# Exploring a minibinder against an Aliivibrio response regulator

The target is a response regulator transcription factor from an unclassified Aliivibrio, possibly just one domain of it. The binder is a 65-residue minibinder. Every structure here, and every gain or loss in binding, is a computational estimate rather than a measurement.

Target sequence: MKNKINVILVDDIKFSRKVISFIINKNFGDKVNILDANNSNDVQSILNKNITINGIISDIMMPNGDGLELIHMLSGHNHKIPMIIVSSVNKKNIEKALNKAESSGVNILNAFKKPILAEDIVISIESFMQQEVNNQQVDYYV

Starting design: MRRRSSRAAALKELARQVREEWEGSGSRDLAVLFEYADRFESTGSRDADLIRFMMDFFRDWVRKR

Predicted complex (target, then binder):
Amino acid sequence: MKNKINVILVDDIKFSRKVISFIINKNFGDKVNILDANNSNDVQSILNKNITINGIISDIMMPNGDGLELIHMLSGHNHKIPMIIVSSVNKKNIEKALNKAESSGVNILNAFKKPILAEDIVISIESFMQQEVNNQQVDYYV
Amino acid sequence: MRRRSSRAAALKELARQVREEWEGSGSRDLAVLFEYADRFESTGSRDADLIRFMMDFFRDWVRKR
């Protein structure tokens, strides 16, 4: 792995982000740079910066339908950032989000039910790192 | 003061006390804490560092009360 990756944590609940951050920091240290976002507007602001984002971990059950708005915003983004969905609600709402992501071309790698476990986060970060390796190999052959 | 009881049990008891005092508060941070406390109790949690981190957050929350 060449360098550390940049990961956005999206959740309107501060404590949820702190738990995920703690797990990431404990298991990956300085290999992962964490960027906090409270809502989809925060994500847009981050994406407007000149920073490569390697992954997004997002709660889809944010107020005012903001989780689905985030998926819509990402569908218009020309770089397919890998995304992990976390949800406290039943399968039907998770399936709605996955169906919308598939029809919109958003890169959803996995979805987990809250409370998200340390092992789920570790697997998610490893998936982001694997995506970065694959992109570098593709660039080499192109 | 040091306790020899399980950290998961201590977290659950602290969460219980706060739930009684703050029921209906609307705090979504506390709702997340309660979900993890219940999960750790039901599974016999083995993640002592995460539990300690959560108890520290919770203690700070109570102090600000």

The binder rests on the target with its second and third helices. On helix 2, Arg28 forms a salt bridge with target Asp12, and Asp29 hydrogen-bonds to the backbone of target Phe15, whose ring meets Val32 and Leu33. Tyr36 hydrogen-bonds to the backbone of target Ile116, while Arg39 lies against target Pro115 and Leu117.

On helix 3, Leu50, Phe53, Met54 and Phe57 cover a target helix bearing Phe15, Lys18, Val19 and Phe22. Asp49 and the loop residue Asp47 pair with target Lys26. All replacements are in the binder, and each mutant is built on the current lead, initially this design.

## Mutant 1

With Ser5→Ala, Trp22→Leu and Phe40→Leu, predicted engagement of the target strengthens. Positions 5 and 22 make no steady contact before or after, while Leu40 on helix 2 now grazes target Leu117. Tyr36 also reaches that leucine, and Met54 and Phe58 gain contacts with target Val19 and Phe15, respectively. The smaller side chains may let the helices settle closer. This becomes the current lead.

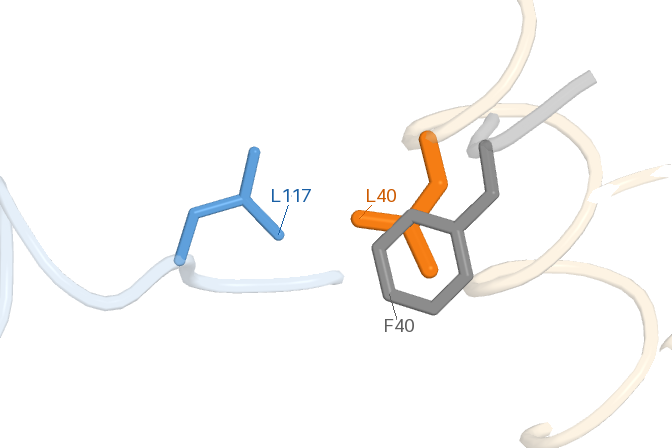
Phe40→Leu near target Leu117, with the old side chain gray, the new one orange and the target blue. Here and below, any dashes link polar atoms that lie close in one sampled model; the text counts only contacts that most of the models share.

## Mutant 2

Against the current lead, Arg39→Val, Thr43→Val, Phe57→Val and Phe58→Val sharply lower predicted affinity. No reliable placement emerges. Valine is short and a poor helix former, so it probably cannot replace the phenylalanines at target Phe15 or match the reach of Arg39 toward target Pro115 and Leu117.

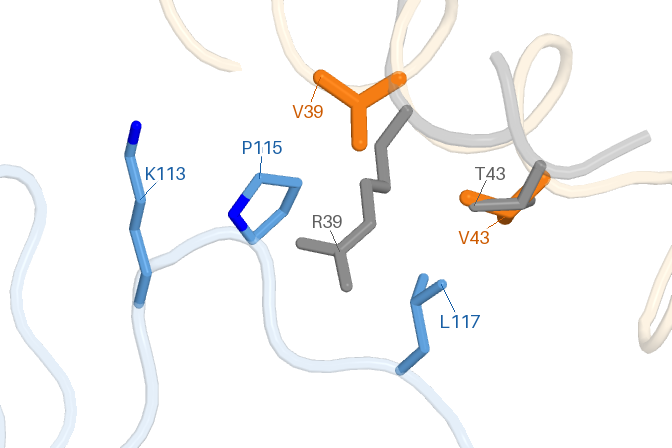
Arg39→Val and Thr43→Val laid onto the earlier pose, with target Lys113, Pro115 and Leu117.

## Mutant 3

The bottom line on Gly24→Arg, Leu33→Ser, Phe34→Leu and Asp38→Glu is much better predicted binding. Of these positions, only 33 touches the target, meeting its Phe15 as either residue. Tyr36 gains that ring, while the new Met54 and Phe58 contacts of mutant 1 disappear. The contacts do not explain the gain, though arginine and glutamate favor helices more than glycine and aspartate do. This mutant takes the lead.

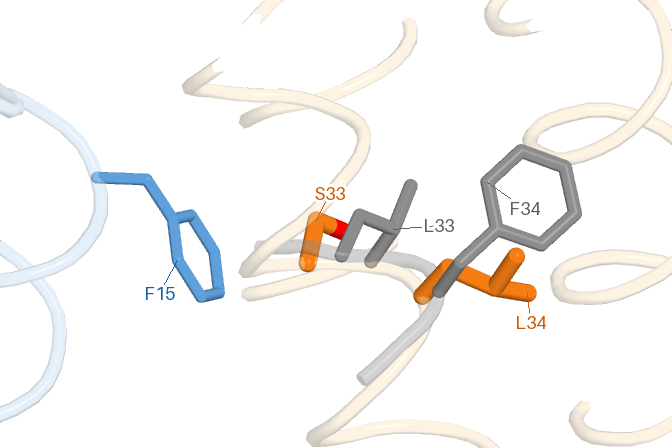
Leu33→Ser and Phe34→Leu, with target Phe15.

## Mutant 4

Modelled engagement wanes steeply with Asp29→Thr, Val32→Ile, Glu35→Asp and Asp47→Glu. The complex has no dependable arrangement. In the lead, Asp29 hydrogen-bonds to the backbone of target Lys14 and Phe15, Val32 fits against target Ile13 and Phe15, and Asp47 pairs with target Lys26. Even modest changes of shape may upset such geometry.

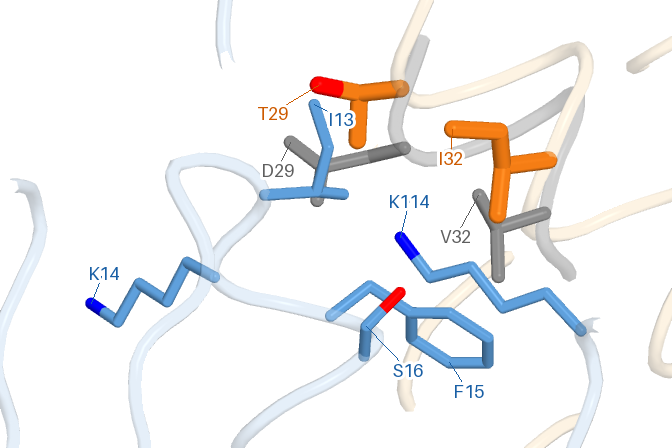
Val32→Ile and Asp29→Thr, with target residues Ile13 through Ser16 and Lys114.

## Mutant 5

Relative to the lead, Glu35→Asp, Asp49→Glu, Leu50→Ile and Phe53→Pro greatly reduce expected affinity. The binder's position becomes uncertain. Proline is a natural suspect, since it disrupts helices and removes the ring that covers target Lys18, Val19 and Phe22, but its effect is not isolated.

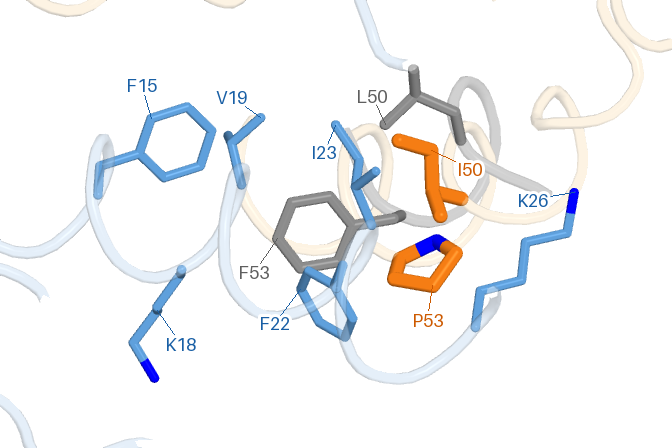
Leu50→Ile and Phe53→Pro, with target residues including Lys18, Val19 and Phe22.

## Mutant 6

For Ser33→Leu and Arg59→Asp, the computed result is improved binding. The restored leucine meets target Phe15, as serine does, but offers the ring more nonpolar surface. Position 59 on helix 3 stays clear of the target, and Met54 loses its steady contact with target Phe15. Either replacement could supply the gain, and both pass into the new lead.

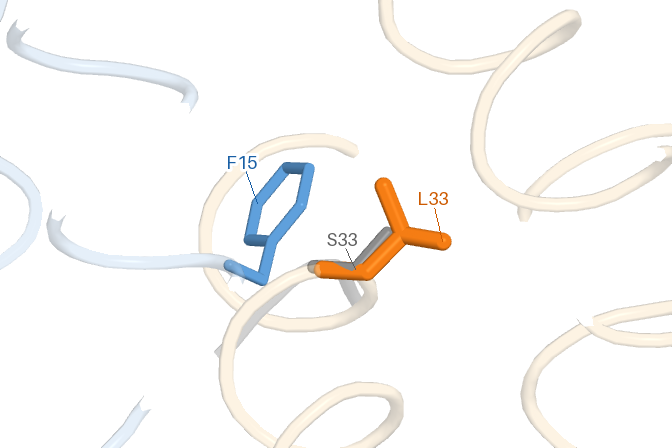
Ser33→Leu beside target Phe15.

## Mutant 7

With Leu33→Ser and Glu35→Ala, predicted engagement falls off sharply. Ser33 still meets target Phe15, Met54 regains it, and Ala35 sits against target Pro115, which glutamate only brushes. These contacts do not account for the drop. Serine is compatible with the large gain in mutant 3, so losing Glu35 or the surrounding sequence may matter.

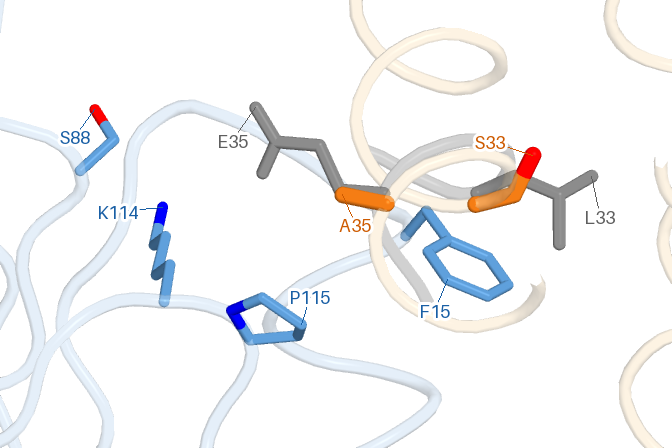
Leu33→Ser and Glu35→Ala, with target Phe15, Ser88, Lys114 and Pro115.

## Mutant 8

With the lead as baseline, Arg39→Phe and Leu50→Glu lower predicted affinity. Phe39 keeps target Pro115 and Leu117, and Glu50 keeps target Phe22, though a charge is a poor partner for that ring. Tyr36 loses target Pro115 and Ile116, including its hydrogen bond, perhaps because the rigid new neighbor displaces it.

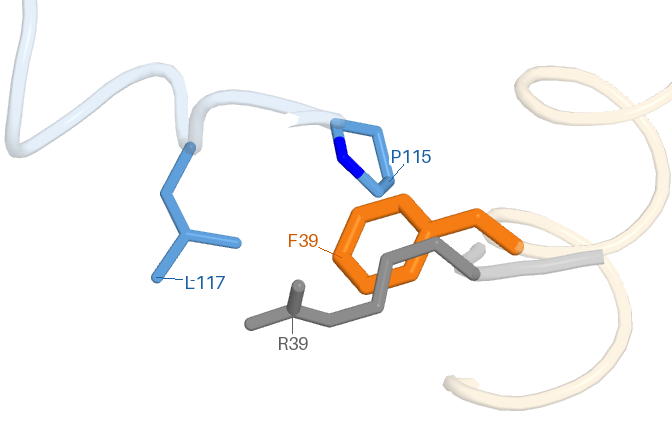
Arg39→Phe, with target Pro115 and Leu117.

## Mutant 9

The verdict on Glu35→Lys, Tyr36→Leu, Asp49→Ala and Phe53→Val is far poorer modelled binding. Lys35 has no steady partner. Leu36 retains only target Phe15 and has no hydroxyl to bond with the target backbone. Ala49 gives up the salt bridge to target Lys26, and Val53 reaches only target Phe22. The smaller side chains apparently leave both helices poorly anchored.

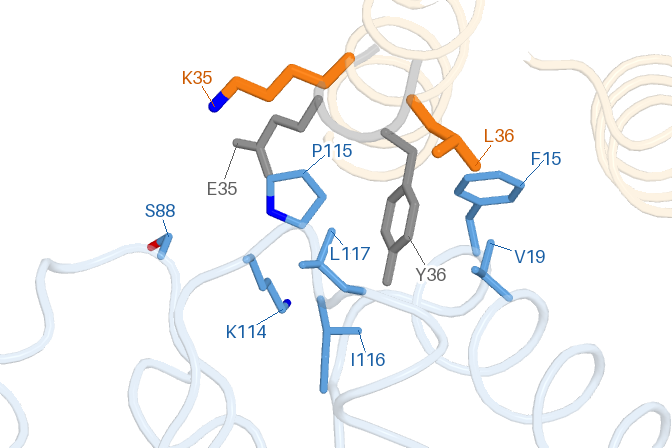
Tyr36→Leu and Glu35→Lys, with target residues including Phe15, Pro115 and Ile116.

## Mutant 10

Computed engagement weakens greatly with Asp29→Asn, Tyr36→Leu, Leu40→Phe and Asp49→Ala. Asn29 preserves the backbone hydrogen bonds, while Phe40 loses the light touch on target Leu117. Leu36 holds only target Val19 and Pro115. The hydrogen bond to target Ile116 and the Asp49 salt bridge again vanish together, a plausible source of the loss.

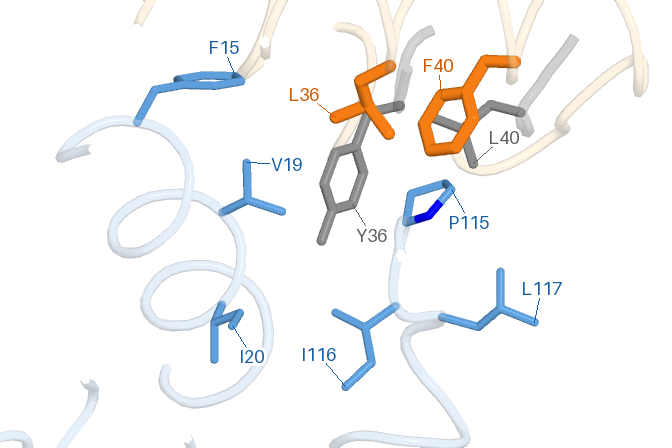
Tyr36→Leu and Leu40→Phe, with target residues including Val19, Pro115, Ile116 and Leu117.

## Mutant 11

Compared with the lead, Asp29→Leu, Glu35→Asp, Leu50→Gln and Phe53→Met cut predicted affinity severely. No trustworthy complex results. Leucine's side chain cannot make the hydrogen bonds of Asp29, and polar glutamine and flexible methionine probably cover target Phe22 less well than leucine and phenylalanine.

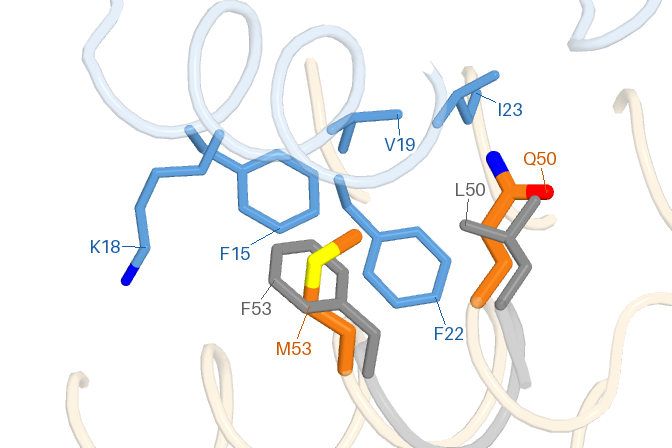
Phe53→Met and Leu50→Gln, with target residues including Val19, Phe22 and Ile23.

## Mutant 12

The net result of Arg28→Lys, Leu33→Val, Leu50→His and Phe53→Glu is much poorer expected binding. The binding mode is unresolved. Lysine keeps the charge that pairs with target Asp12, but histidine and glutamate bring polar groups to positions facing target Val19 and Phe22, where burying them is likely costly.

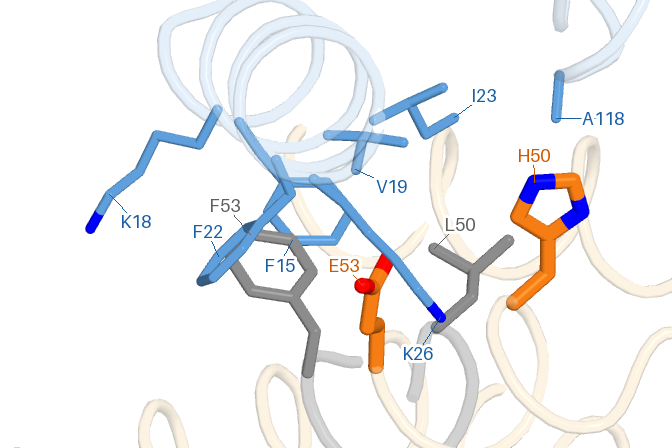
Phe53→Glu and Leu50→His, with target residues including Lys18, Val19 and Phe22.

## Mutant 13

With Met54→Arg and Phe57→Glu, modelled engagement drops steeply. The binder finds no convincing seat. In the lead, Met54 skims target Phe15, and Phe57 lies against that ring and target Lys18. Glutamate could in principle pair with the lysine, but nonpolar cover seems more valuable here.

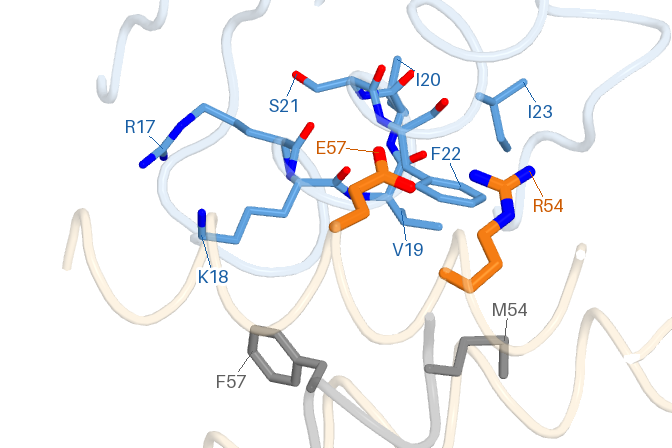
Phe57→Glu and Met54→Arg laid onto the earlier pose, with target residues Arg17 through Ile23.

## Mutant 14

Against the lead, Arg3→Ser, Leu33→Ser, Glu35→Ala and Tyr36→Leu reduce computed affinity. Position 3, in a loop, stays away from the target. Ser33 and Ala35 sit as in mutant 7, while Leu36 keeps target Phe15 and Pro115 but loses the hydrogen bond. The decline is nevertheless milder than in mutant 7, which the contacts leave unexplained.

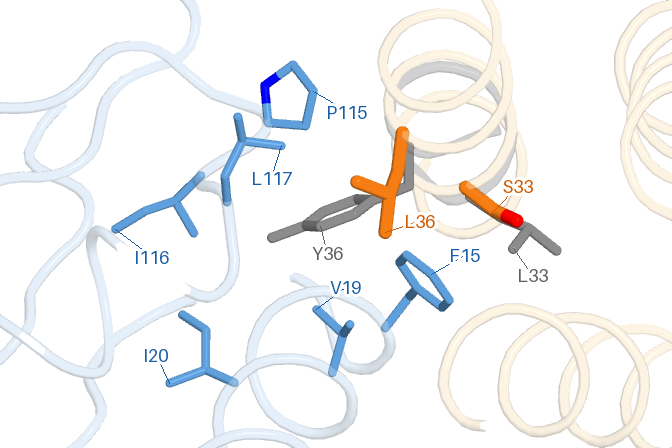
Tyr36→Leu and Leu33→Ser, with target residues including Phe15, Pro115 and Ile116.

## Mutant 15

The bottom line on Asp49→Tyr and Leu50→Trp is far weaker predicted binding. Trp50 spreads beyond target Phe22 to target Val19 and Ile23. Tyr49 touches target Lys26 but cannot form a salt bridge, and Tyr36 loses target Leu117. The added bulk apparently does not make up for the lost charge pairing, and may itself strain the fit.

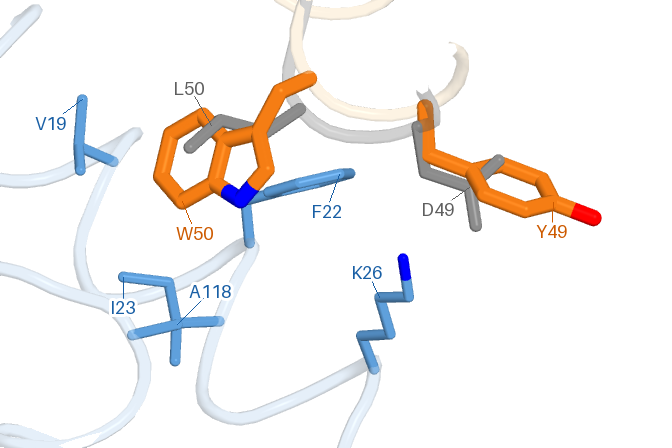
Leu50→Trp and Asp49→Tyr, with target residues including Phe22, Ile23 and Lys26.

## Mutant 16

Expected engagement fades markedly with Leu33→Tyr, Glu35→Arg, Arg39→Leu and Phe57→Arg. The placement is too uncertain to assign contacts. Arg57 would put a positive charge near target Lys18 and remove a ring from target Phe15, though any of the replacements may contribute.

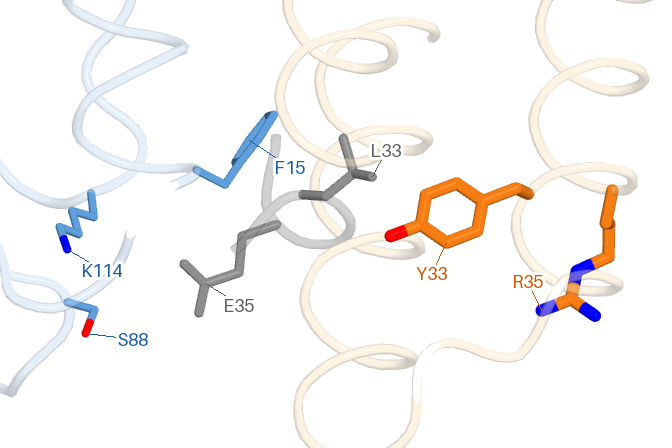
Leu33→Tyr and Glu35→Arg laid onto the earlier pose, with target Phe15, Ser88 and Lys114.

## Mutant 17

With the lead as baseline, Asp29→Glu, Leu33→Tyr and Phe57→Tyr lower modelled affinity. Both tyrosines keep their predecessors' contacts. The longer Glu29 reaches target Ile13 and still bonds to the backbone of target Phe15, but no longer to that of target Lys14. Val32 loses target Phe15, suggesting that larger neighbors crowd the ring.

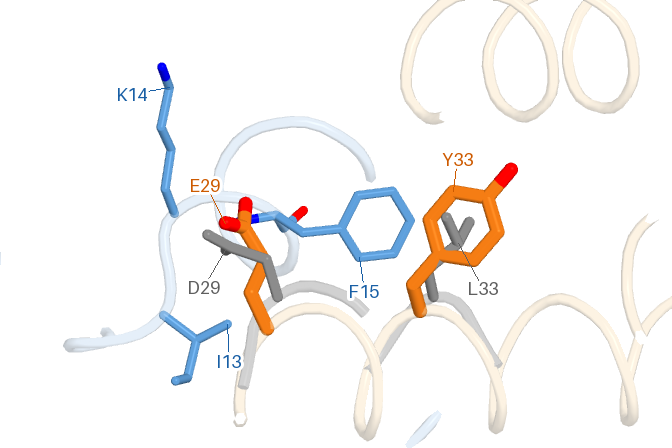
Asp29→Glu and Leu33→Tyr, with target Ile13, Lys14 and Phe15.

## Mutant 18

For Arg28→Ser and Met54→Glu, the prediction is much poorer binding. The binder shifts, and neither new residue holds a steady contact. Serine cannot replace the salt bridge to target Asp12 or the packing against target Ile13, and glutamate probably suits the edge of target Phe15 poorly.

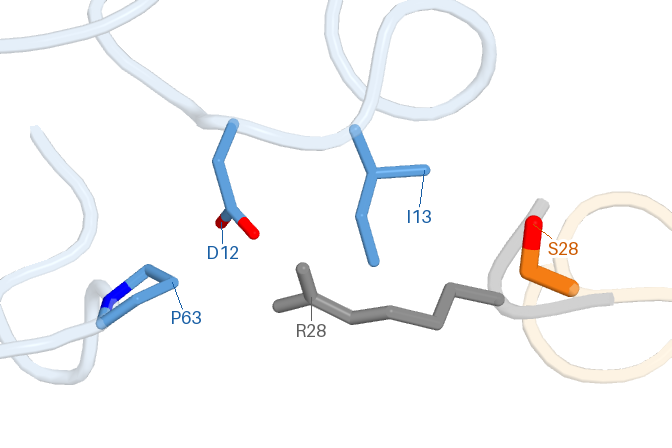
Arg28→Ser, with target Asp12, Ile13 and Pro63.

## Mutant 19

With Leu33→Gln and Asp49→Gly, computed engagement wanes sharply. Gln33 still meets target Phe15, but Gly49 only grazes target Phe22 and Lys26, and Tyr36 loses its packing against target Ile116. Glycine removes the salt bridge and may also loosen helix 3.

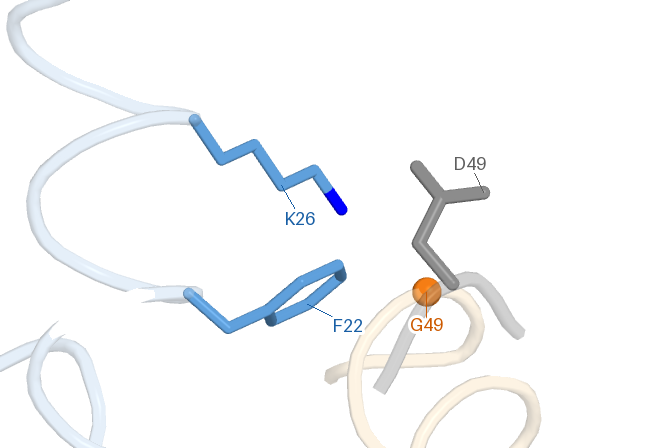
Asp49→Gly, with target Phe22 and Lys26.

## The final design

Mutant 6 is the best design, with a confidently modelled interface and far better predicted binding than the start. It carries Ser5→Ala, Trp22→Leu, Gly24→Arg, Phe34→Leu, Asp38→Glu, Phe40→Leu and Arg59→Asp.

Final sequence: MRRRASRAAALKELARQVREELERSGSRDLAVLLEYAERLESTGSRDADLIRFMMDFFDDWVRKR

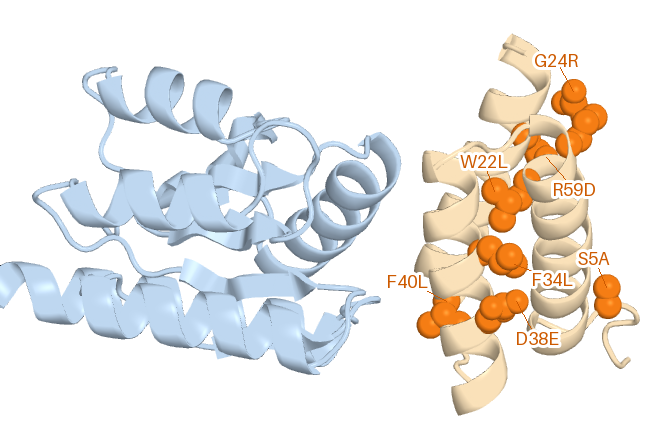
The final complex, with the target pale blue, the binder pale orange and side chains that differ from the start as orange spheres.

## What this target wants

The predictions favor keeping the original contact residues, with the gains coming alongside changes at or beyond the rim of the interface. Because replacements come in groups, each preference is an inference.

The favored center is nonpolar. Val32, Leu33 and Phe57 surround target Phe15, although serine at 33 can be tolerated. Leu50 and Phe53 cover target Phe22, with Phe53 also spanning target Lys18 and Val19. Tyr36 supplies both a ring for packing and a hydroxyl for the backbone of target Ile116, while the long Arg39 lies along target Pro115 and Leu117.

At the edges, the predictions favor Arg28 opposite target Asp12, a short hydrogen-bond acceptor such as Asp29 at the backbone of target Lys14 and Phe15, and acidic residues at 47 and 49 facing target Lys26. Glu35 also seems worth keeping despite its slight contact. They disfavor charges on the nonpolar face of helix 3, smaller substitutes for the interface aromatics, proline or glycine in the contact helices, and extra bulk at the expense of a salt bridge.